The target was a reverse transcriptase Ty1/copia-type domain-containing protein from Ustilaginaceae, possibly a single domain of it: MTRRRKSSVPLQDIPVPEMAASMAERKEYPQIVGKLLWLSNGTHPDISQAVGVLARYMTQPSREHYNAAQKVLQYLDHTRDIHLQYGSDKQQNFLMAHSDANWASDATAQRKSSSGSAVFVCGNLVAWKSALQRCTALSAVEAEFVAATEAAREILFFKHLFKTVGIDVSIPTIFSDNTGTIQVSKDPTQHWKLKHIDTKYHFIRDNVQDGKVKSKYINTADNLADLFTKPVGKTTLQRARQGLGLKTQHDAVDRQSPALPLREAVEGNETKQGSRPEQGSRPG

The starting design was a 63-residue minibinder: DDFNTALRLYIKAKETGTGESIAKFMHFPVAVFRRKHGDDYDKMNESMDEFMKKLKEEYKKLQ

Modelled complex:
């Protein structure tokens, strides 16, 4: 009872504001969420969706938001031995992304859809995002198309960066689990399905047609962007952590081949993921 | 000081060529400029191009 309660997920449900936070809670909340944002953007993709929800209420949290922030801290305490690991050298789909959306699912956000994305280099996670869409999608296909456009902007930024360092990469791929979205991205005769969204969100279609990006199907169970769009249960979270490269020190050793000394010369791969400023939260 | 960290990661990526070293280098400067520019990809590209020009110049001096 006197110890932090166990939390196997960072967020079970999106908080609905019912009770006002106390003055002390309102003062503390931005400090907590500010540190959580730092973690979620740099080293902790698994809390990104939860922290994104909490950040919407930075200046006027409810009691429910304050309690949810404390539960994210409990989750981090219970998972403090889990770190983002780099250890894959996959050359297939050298630069690729997963995208996902959760259509019209958040009544606390005027039923706006949420977008999720994850970008991988050689099978290593390098960028991720969880965000509320600025537009209002009128269908699941539209919501997924907006998310895919956001992922396409990100992945082409990485392609530009590769070009800047002198590495030519093959055409990057964005994976989506919505076949309607893939068809609209590839087929000009499907343009009418996008009439209701701002033309700036046609970005992925234009880049697919220009051969700058590929759009491919991925099964919903394998879509690693799912956890960025909504709260997920323990089992789903555990699978997503594995696919994103969030592992214990023991798991990282088992996954990384010890065959090449060059990986050790790259230098303590967990140091960056496990280090951060400590202000009111445990070591990450 | 972010420049020196990015340079160290760049050197490691160039020397080893592993997916891990490349991914670490790709992640760090992007995270730095994301904090400054958010989702403004025009600003992101401009800042990254200037940053990479300086970083490559410093790398050449170490050769």
């Amino acid at each position: 009872m006197t110890r932090r309660r166990k939390s196997s997920v960072p967020l079970q449900d999106i908080p609905v504001p019912e009770m006002a936070a106390s003055m002390a809670e309102r003062k503390e909340y931005p400090q907590i969420v500010g540190k959580l944002l730092w973690l979620s953007n740099g080293t902790h993709p698994d809390i990104s969706q939860a922290v994104g929800v909490l950040a919407r209420y930075m200046t006027q949290p409810s009691r429910e938001h304050y309690n949810a922030a404390q539960k994210v801290l409990q989750y981090l305490d219970h998972t403090r031995d889990i770190h983002l690991q780099y250890g894959s050298d996959k050359q297939q789909n050298f630069l690729m992304a997963h995208s996902d959306a959760n259509w019209a699912s958040d009544a606390t956000a005027q039923r706006k859809s949420s977008s999720g994305s994850a970008v991988f280099v050689c099978g290593n996670l390098v960028a991720w995002k969880s965000a509320l869409q600025r537009c209002t999608a009128l269908s699941a296909v539209e919501a997924e198309f907006v998310a895919a456009t956001e992922a396409a902007r990100e992945i082409l930024f990485f392609k530009h960066l590769f070009k800047t360092v002198g590495i030519d990469v093959s055409i990057p791929t964005i994976f989506s689990d919505n076949t309607g979205t893939i068809q609209v991205s590839k087929d000009p005769t499907q343009h009418w399905k996008l009439k209701h969204i701002d033309t700036k969100y046609h970005f992925i279609r234009d880049n697919v047609q220009d051969g700058k990006v590929k759009s491919k199907y991925i099964n919903t169970a394998d879509n690693l962007a799912d956890l960025f769009t909504k709260p997920v249960g323990k089992t789903t979270l555990q699978r997503a952590r594995q696919g994103l490269g969030l592992k214990t020190q023991h798991d990282a050793v088992d996954r990384q081949s010890p065959a090449l000394p060059l990986r050790e010369a790259v230098e303590g791969n967990e140091t960056k993921q496990g280090s951060r400023p400590e202000q009111g939260s445990r070591p990450g | 000081d972010d420049f020196n960290t990015a340079l160290r990661l760049y050197i490691k990526a160039k020397e080893t060529g592993t997916g891990e070293s490349i991914a670490k280098f790709m992640h760090f400067p992007v995270a730095v400029f994301r904090r400054k520019h958010g989702d403004d990809y025009d600003k992101m590209n401009e800042s990254m191009d200037e940053f990479m020009k300086k970083l490559k110049e410093e790398y050449k001096k170490l050769q």

The target's site combined a largely nonpolar helical face (Phe157, Phe158, Leu161, Phe162, Val165) with neighbouring strands (Val121 to Lys129) and a loop bearing Tyr86. The binder's second helix lay across all three, while its third followed the helical face. All structures and binding outcomes here were computed, not measured.

## Design 1: positions 20 and 35

Two binder substitutions came together: glutamate 20 to leucine and arginine 35 to glutamine. Glu20 had packed against the target's Tyr86, and Arg35 against Trp38. Frankly, the prediction looked like a large step backward.

Leu20 kept the Tyr86 contact and made a backbone hydrogen bond to Asp89, while Gln35 only grazed Trp38 and the binder shifted. These modest changes did not explain so large a loss, and neither substitution could be singled out.

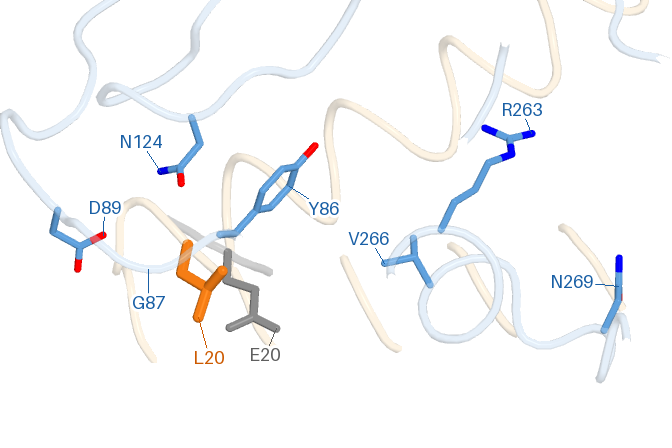
Glutamate 20 to leucine near Tyr86 and Asp89, with the old side chain gray, the new one orange and target residues blue. These views use one predicted model apiece and draw its polar contacts as dashes; the discussion ignores those that don't recur across predictions.

## Design 2: positions 12 and 26

The binder's lysine 12 went to arginine and methionine 26 to aspartate. Lys12 had no stable contact, whereas Met26 nestled against the target's Phe158, Leu161 and Phe162. Predicted affinity fell sharply.

No reliable binding arrangement emerged. Burying a carboxylate among nonpolar side chains is costly, making Asp26 the likelier cause, although it was not tested alone.

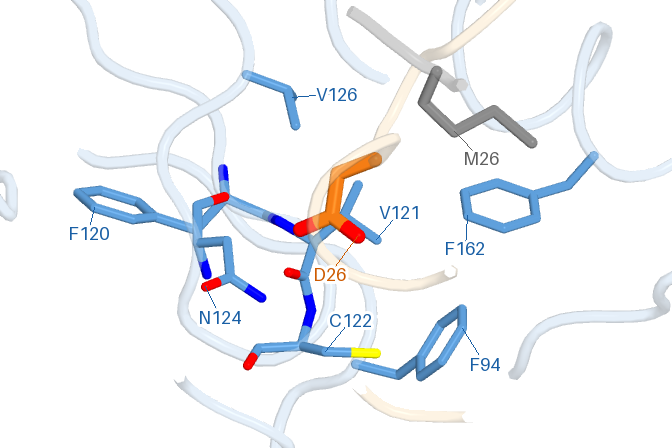
Methionine 26 to aspartate, overlaid on the earlier design's pose, near Val121, Val126 and Phe162.

## Design 3: positions 20 and 28

This design changed glutamate 20 to asparagine and phenylalanine 28 to histidine. Glu20 had rested on the target's Tyr86, and Phe28 had no regular partner. Modelled binding was diminished.

Asn20 retained Tyr86 and hydrogen-bonded to Asn124 and the Gly87 backbone. His28 brushed Val266, and the binder's Met26 reached Val121 as the pose moved. The added contacts left the decline unexplained, a reminder that extra hydrogen bonds need not help.

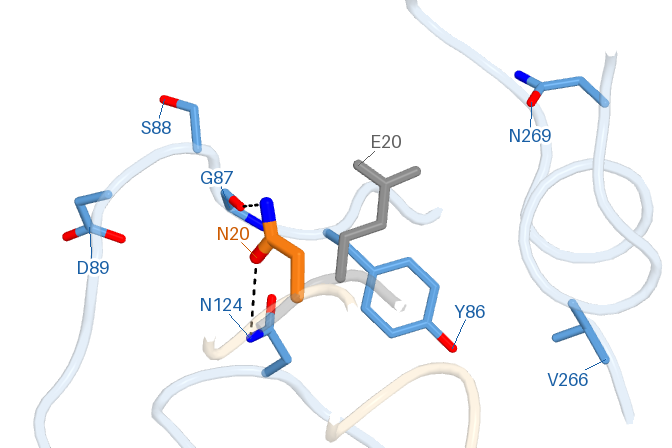
Glutamate 20 to asparagine beside Tyr86, Gly87 and Asn124.

## Design 4: position 30

Valine 30, in the binder's second helix, went to phenylalanine. It had packed against the target's Phe157 and Phe158. In the prediction, this looked like an improvement, and it became the working design.

With some repositioning of the binder, Phe30 kept both partners and also reached Ala127. The larger ring probably filled space between the target's helix and strand that valine had left open.

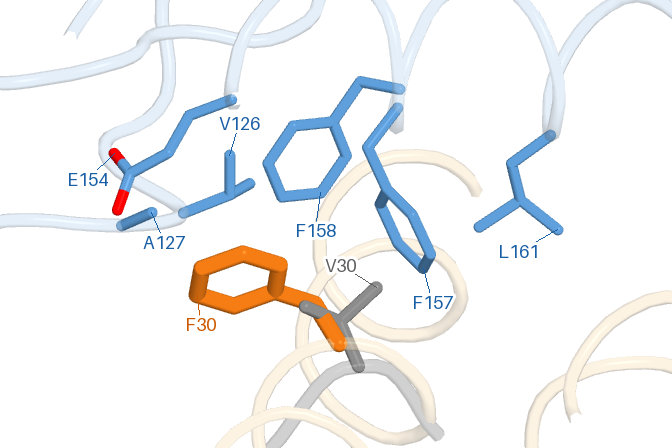
Valine 30 to phenylalanine among Ala127, Phe157 and Phe158.

## Design 5: position 2

Aspartate 2, which made no lasting target contact from the first helix, went to glutamate. Predicted affinity stayed about level.

The pose moved, but Glu2 found no partner either. Keeping the same charge away from the interface presumably changed little that mattered.

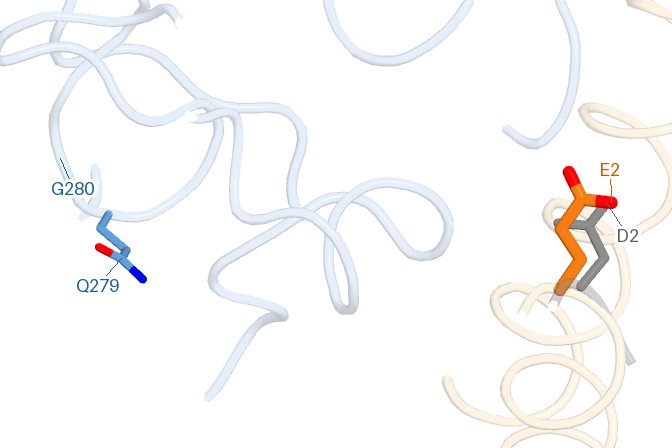
Aspartate 2 to glutamate, shown with Gln279 and Gly280.

## Design 6: position 23

The binder's alanine 23 went to aspartate. Its methyl group had tucked against the target's Tyr86, Val121 and Asn124. Computed binding was greatly weakened.

The binder could no longer be placed with confidence. This snug spot probably had neither room for a larger side chain nor enough water around it to accommodate a charge.

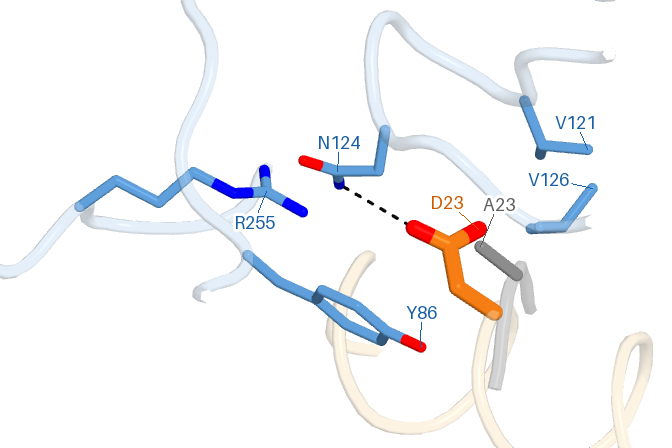
Alanine 23 to aspartate beside Tyr86, Val121 and Asn124.

## Design 7: position 22

Isoleucine 22, which touched the target's Phe162 and Ile167 in the working design, went to glycine. The result looked like a major predicted setback.

Gly22 held no steady contact, and the binder shifted. Removing the side chain likely cost nonpolar packing, and glycine's flexibility may also have loosened the second helix.

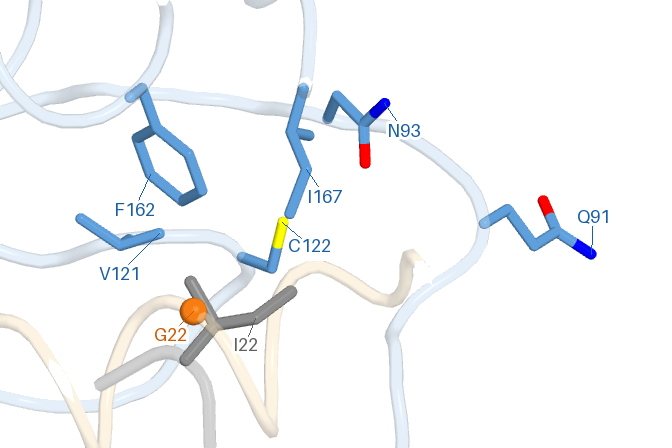
Isoleucine 22 to glycine near Phe162 and Ile167.

## Design 8: position 24

The binder's lysine 24, lying against the target's Tyr86, went to arginine. The affinity prediction was essentially flat.

Arg24 lay against the same ring. Both side chains have a long hydrocarbon stem, which probably served equally well.

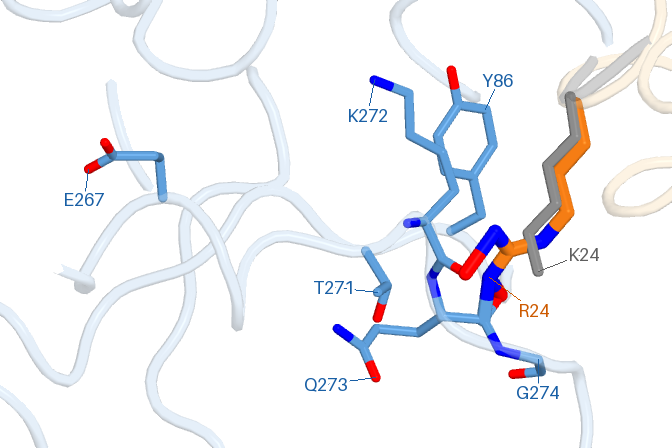
Lysine 24 to arginine beside Tyr86.

## Design 9: positions 20 and 39

Here glutamate 20 went to arginine and aspartate 39 to glutamate. Glu20 had contacted the target's Tyr86, while Asp39, in a binder loop, formed a salt bridge with Lys129. Modelled binding was largely unaffected.

Arg20 packed on Tyr86 and Asp254, formed a salt bridge with Asp89, and hydrogen-bonded through its backbone to Ser88 and Asp89. Glu39 preserved the Lys129 bridge. The new polar contacts may only have repaid the cost of shedding water.

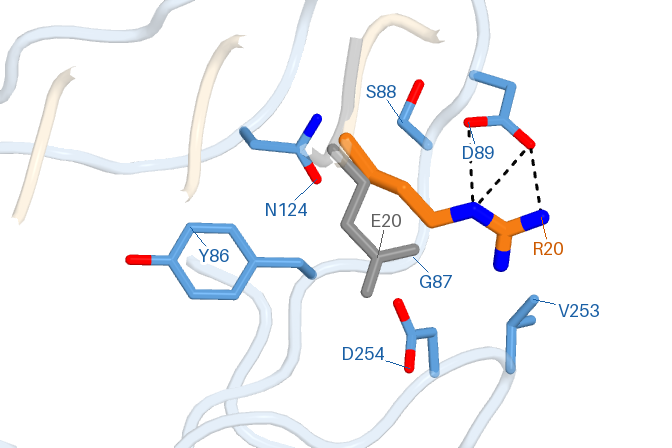
Glutamate 20 to arginine near Tyr86, Ser88, Asp89 and Asp254.

## Design 10: position 20

Glutamate 20, the neighbour of the target's Tyr86, went to methionine. As predictions go, this looked like a wash.

Met20 still packed on Tyr86, and the binder's His27 picked up Leu262 in a shifted pose. The negative charge at position 20 therefore seemed dispensable.

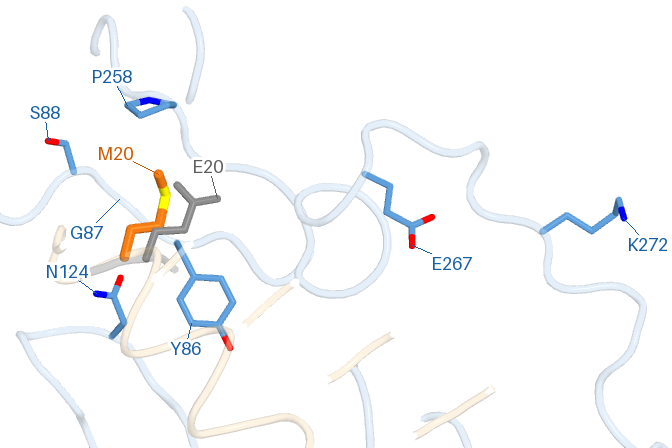
Glutamate 20 to methionine near Tyr86, Gly87 and Asn124.

## Design 11: positions 24 and 28

Lysine 24 went to isoleucine and phenylalanine 28 to tyrosine. Lys24 had leaned on the target's Tyr86, while Phe28 lacked a consistent contact. Expected affinity hardly moved.

The binder shifted, with Ile24 touching Tyr86 and Pro261, and Tyr28 touching Leu262. Those new partners, toward the target's C-terminal end, apparently added little.

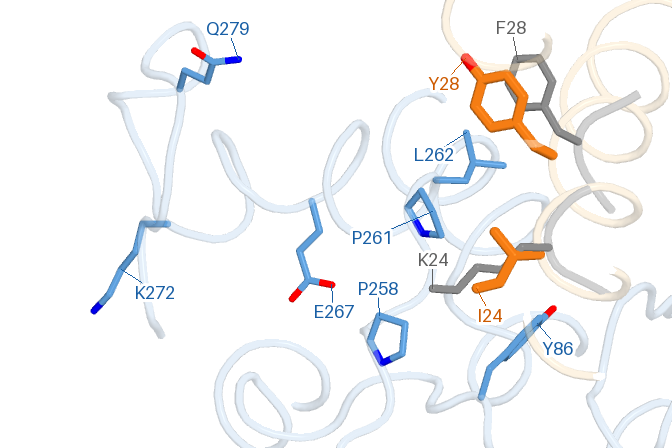
Lysine 24 to isoleucine and phenylalanine 28 to tyrosine, with Tyr86, Pro261 and Leu262.

## Design 12: positions 48 and 49

In the third helix, methionine 48 went to glutamine and aspartate 49 to glutamate. Met48 had packed on the target's Phe157 and Leu161, and Asp49 had hydrogen-bonded to His160. Predicted binding remained much the same.

Gln48 kept both packing partners, added His160, and hydrogen-bonded to His160 and the Phe157 backbone. Glu49 scarcely reached His160, and the binder's Lys56 lost its bond to the Thr164 backbone as the pose changed. Gains and losses may have cancelled.

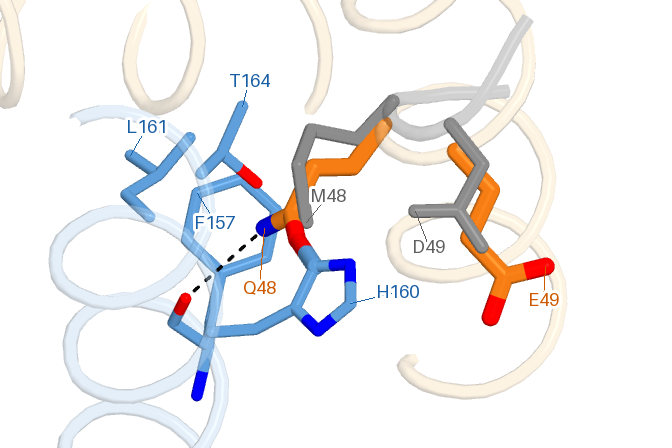
Methionine 48 to glutamine and aspartate 49 to glutamate, facing Phe157, His160 and Leu161.

## Design 13: position 35

Arginine 35 went to aspartate. In the working design, Arg35 no longer touched the target's Trp38 reliably and had no other partner. The computed result looked like a draw.

Asp35 was equally unengaged, which probably explained why even a charge reversal was tolerated.

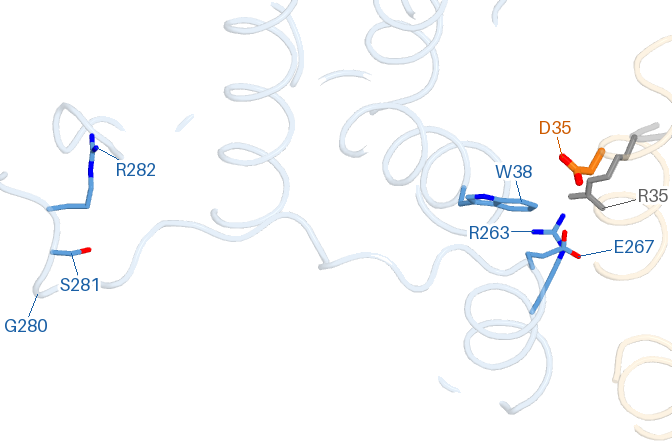
Arginine 35 to aspartate, shown with Trp38.

## Design 14: position 44

The binder's methionine 44, packed against the target's Phe157, went to leucine. Predicted affinity held roughly steady.

Leu44 maintained that contact despite a shift in pose. A nonpolar side chain of similar size seemed sufficient.

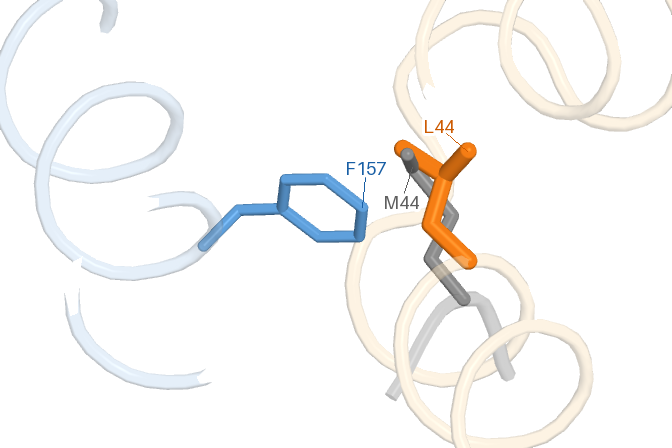
Methionine 44 to leucine against Phe157.

## Design 15: position 48

Methionine 48 went to tyrosine, at its contact with the target's Phe157 and Leu161. The substitution reduced modelled binding.

Tyr48 kept both partners, but the binder moved: its Tyr10 lost Val165, and its Met52 lost Leu161. The bulky, rigid ring may have pushed neighbouring side chains off the target, which the slimmer glutamine had not done to these two.

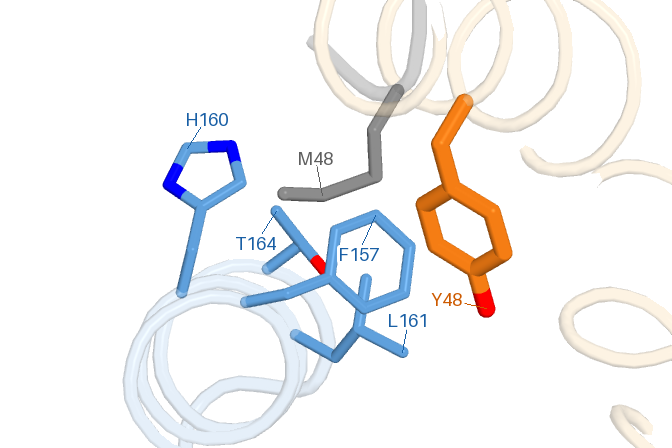
Methionine 48 to tyrosine beside Phe157 and Leu161.

## Design 16: positions 28 and 30

Phenylalanine 28 went to tyrosine and phenylalanine 30 back to valine. Phe28 had no settled contact, while Phe30 touched the target's Ala127, Phe157 and Phe158. The pair looked like a step backward in predicted binding.

Tyr28 found no partner, and Val30 lost Ala127, although the binder's Tyr41 gained Phe157 in the altered pose. Losing the ring at position 30 was the probable cause, since that exchange had been isolated, in the opposite direction, in design 4.

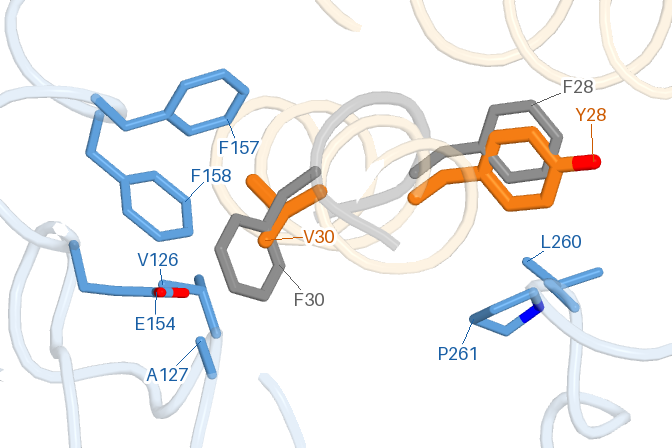
Phenylalanine 30 to valine and phenylalanine 28 to tyrosine, with Ala127, Phe157 and Phe158.

## Design 17: positions 27 and 48

Histidine 27 went to arginine and methionine 48 to threonine. His27 had packed on the target's Val126 and Trp128 and hydrogen-bonded to the Val126 backbone. Met48 had touched Phe157 and Leu161. Predicted affinity rose, and both substitutions entered the working design.

In a shifted pose, Arg27 kept the packing but hydrogen-bonded instead to Tyr86 and the Gly42 backbone. Thr48 touched only Phe157. Arginine's reach may have helped, or threonine's smaller size may have eased the fit, but their contributions were not separated.

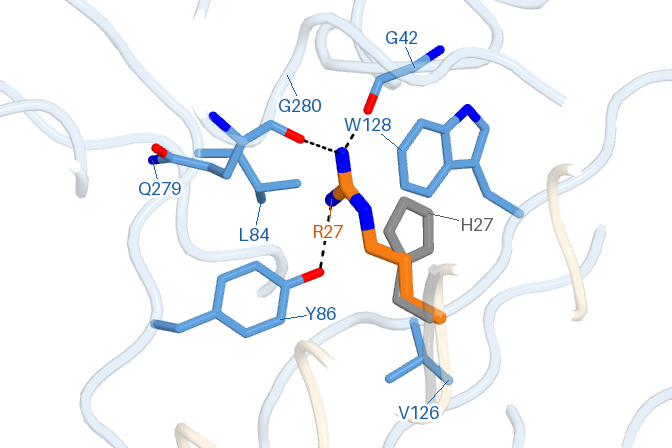
Histidine 27 to arginine among Gly42, Tyr86, Val126 and Trp128.

## The final design

Design 17 was the best overall: DDFNTALRLYIKAKETGTGESIAKFMRFPFAVFRRKHGDDYDKMNESTDEFMKKLKEEYKKLQ

It carried Arg27, Phe30 and Thr48, had a confidently modelled interface, and was predicted to bind far better than the start.

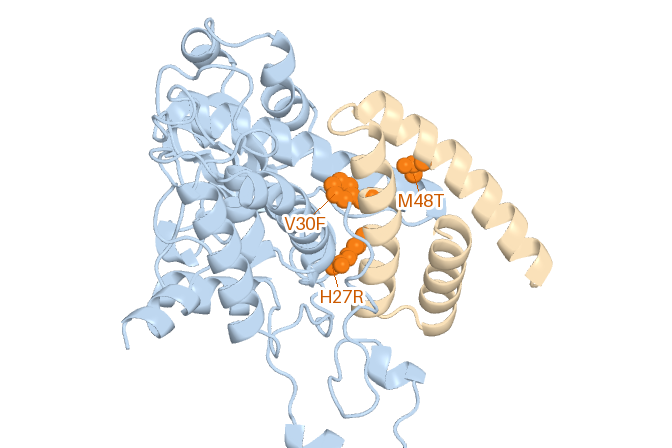
The final complex, with the target pale blue, the binder pale orange and side chains differing from the start as orange spheres.

The predictions favored a nonpolar core on the binder's second helix: an aromatic ring at 30 against the target's Ala127, Phe157 and Phe158, substantial hydrophobic side chains at 22 and 26 near Phe162, and a small residue at 23. Arginine at 27, reaching Gly42 and Tyr86, was favored together with threonine at 48, while methionine or leucine at 44 covered Phe157.

Around that core, the best design retained salt bridges from binder Arg34 to target Glu154 and from binder Asp39 to target Lys129, though their importance was not established. Positions 2, 20, 24 and 35 accepted some changes without predicted gain. The predictions argued against glycine at 22, tyrosine at 48, a return to valine at 30, and aspartate at 23 or, less certainly, at 26.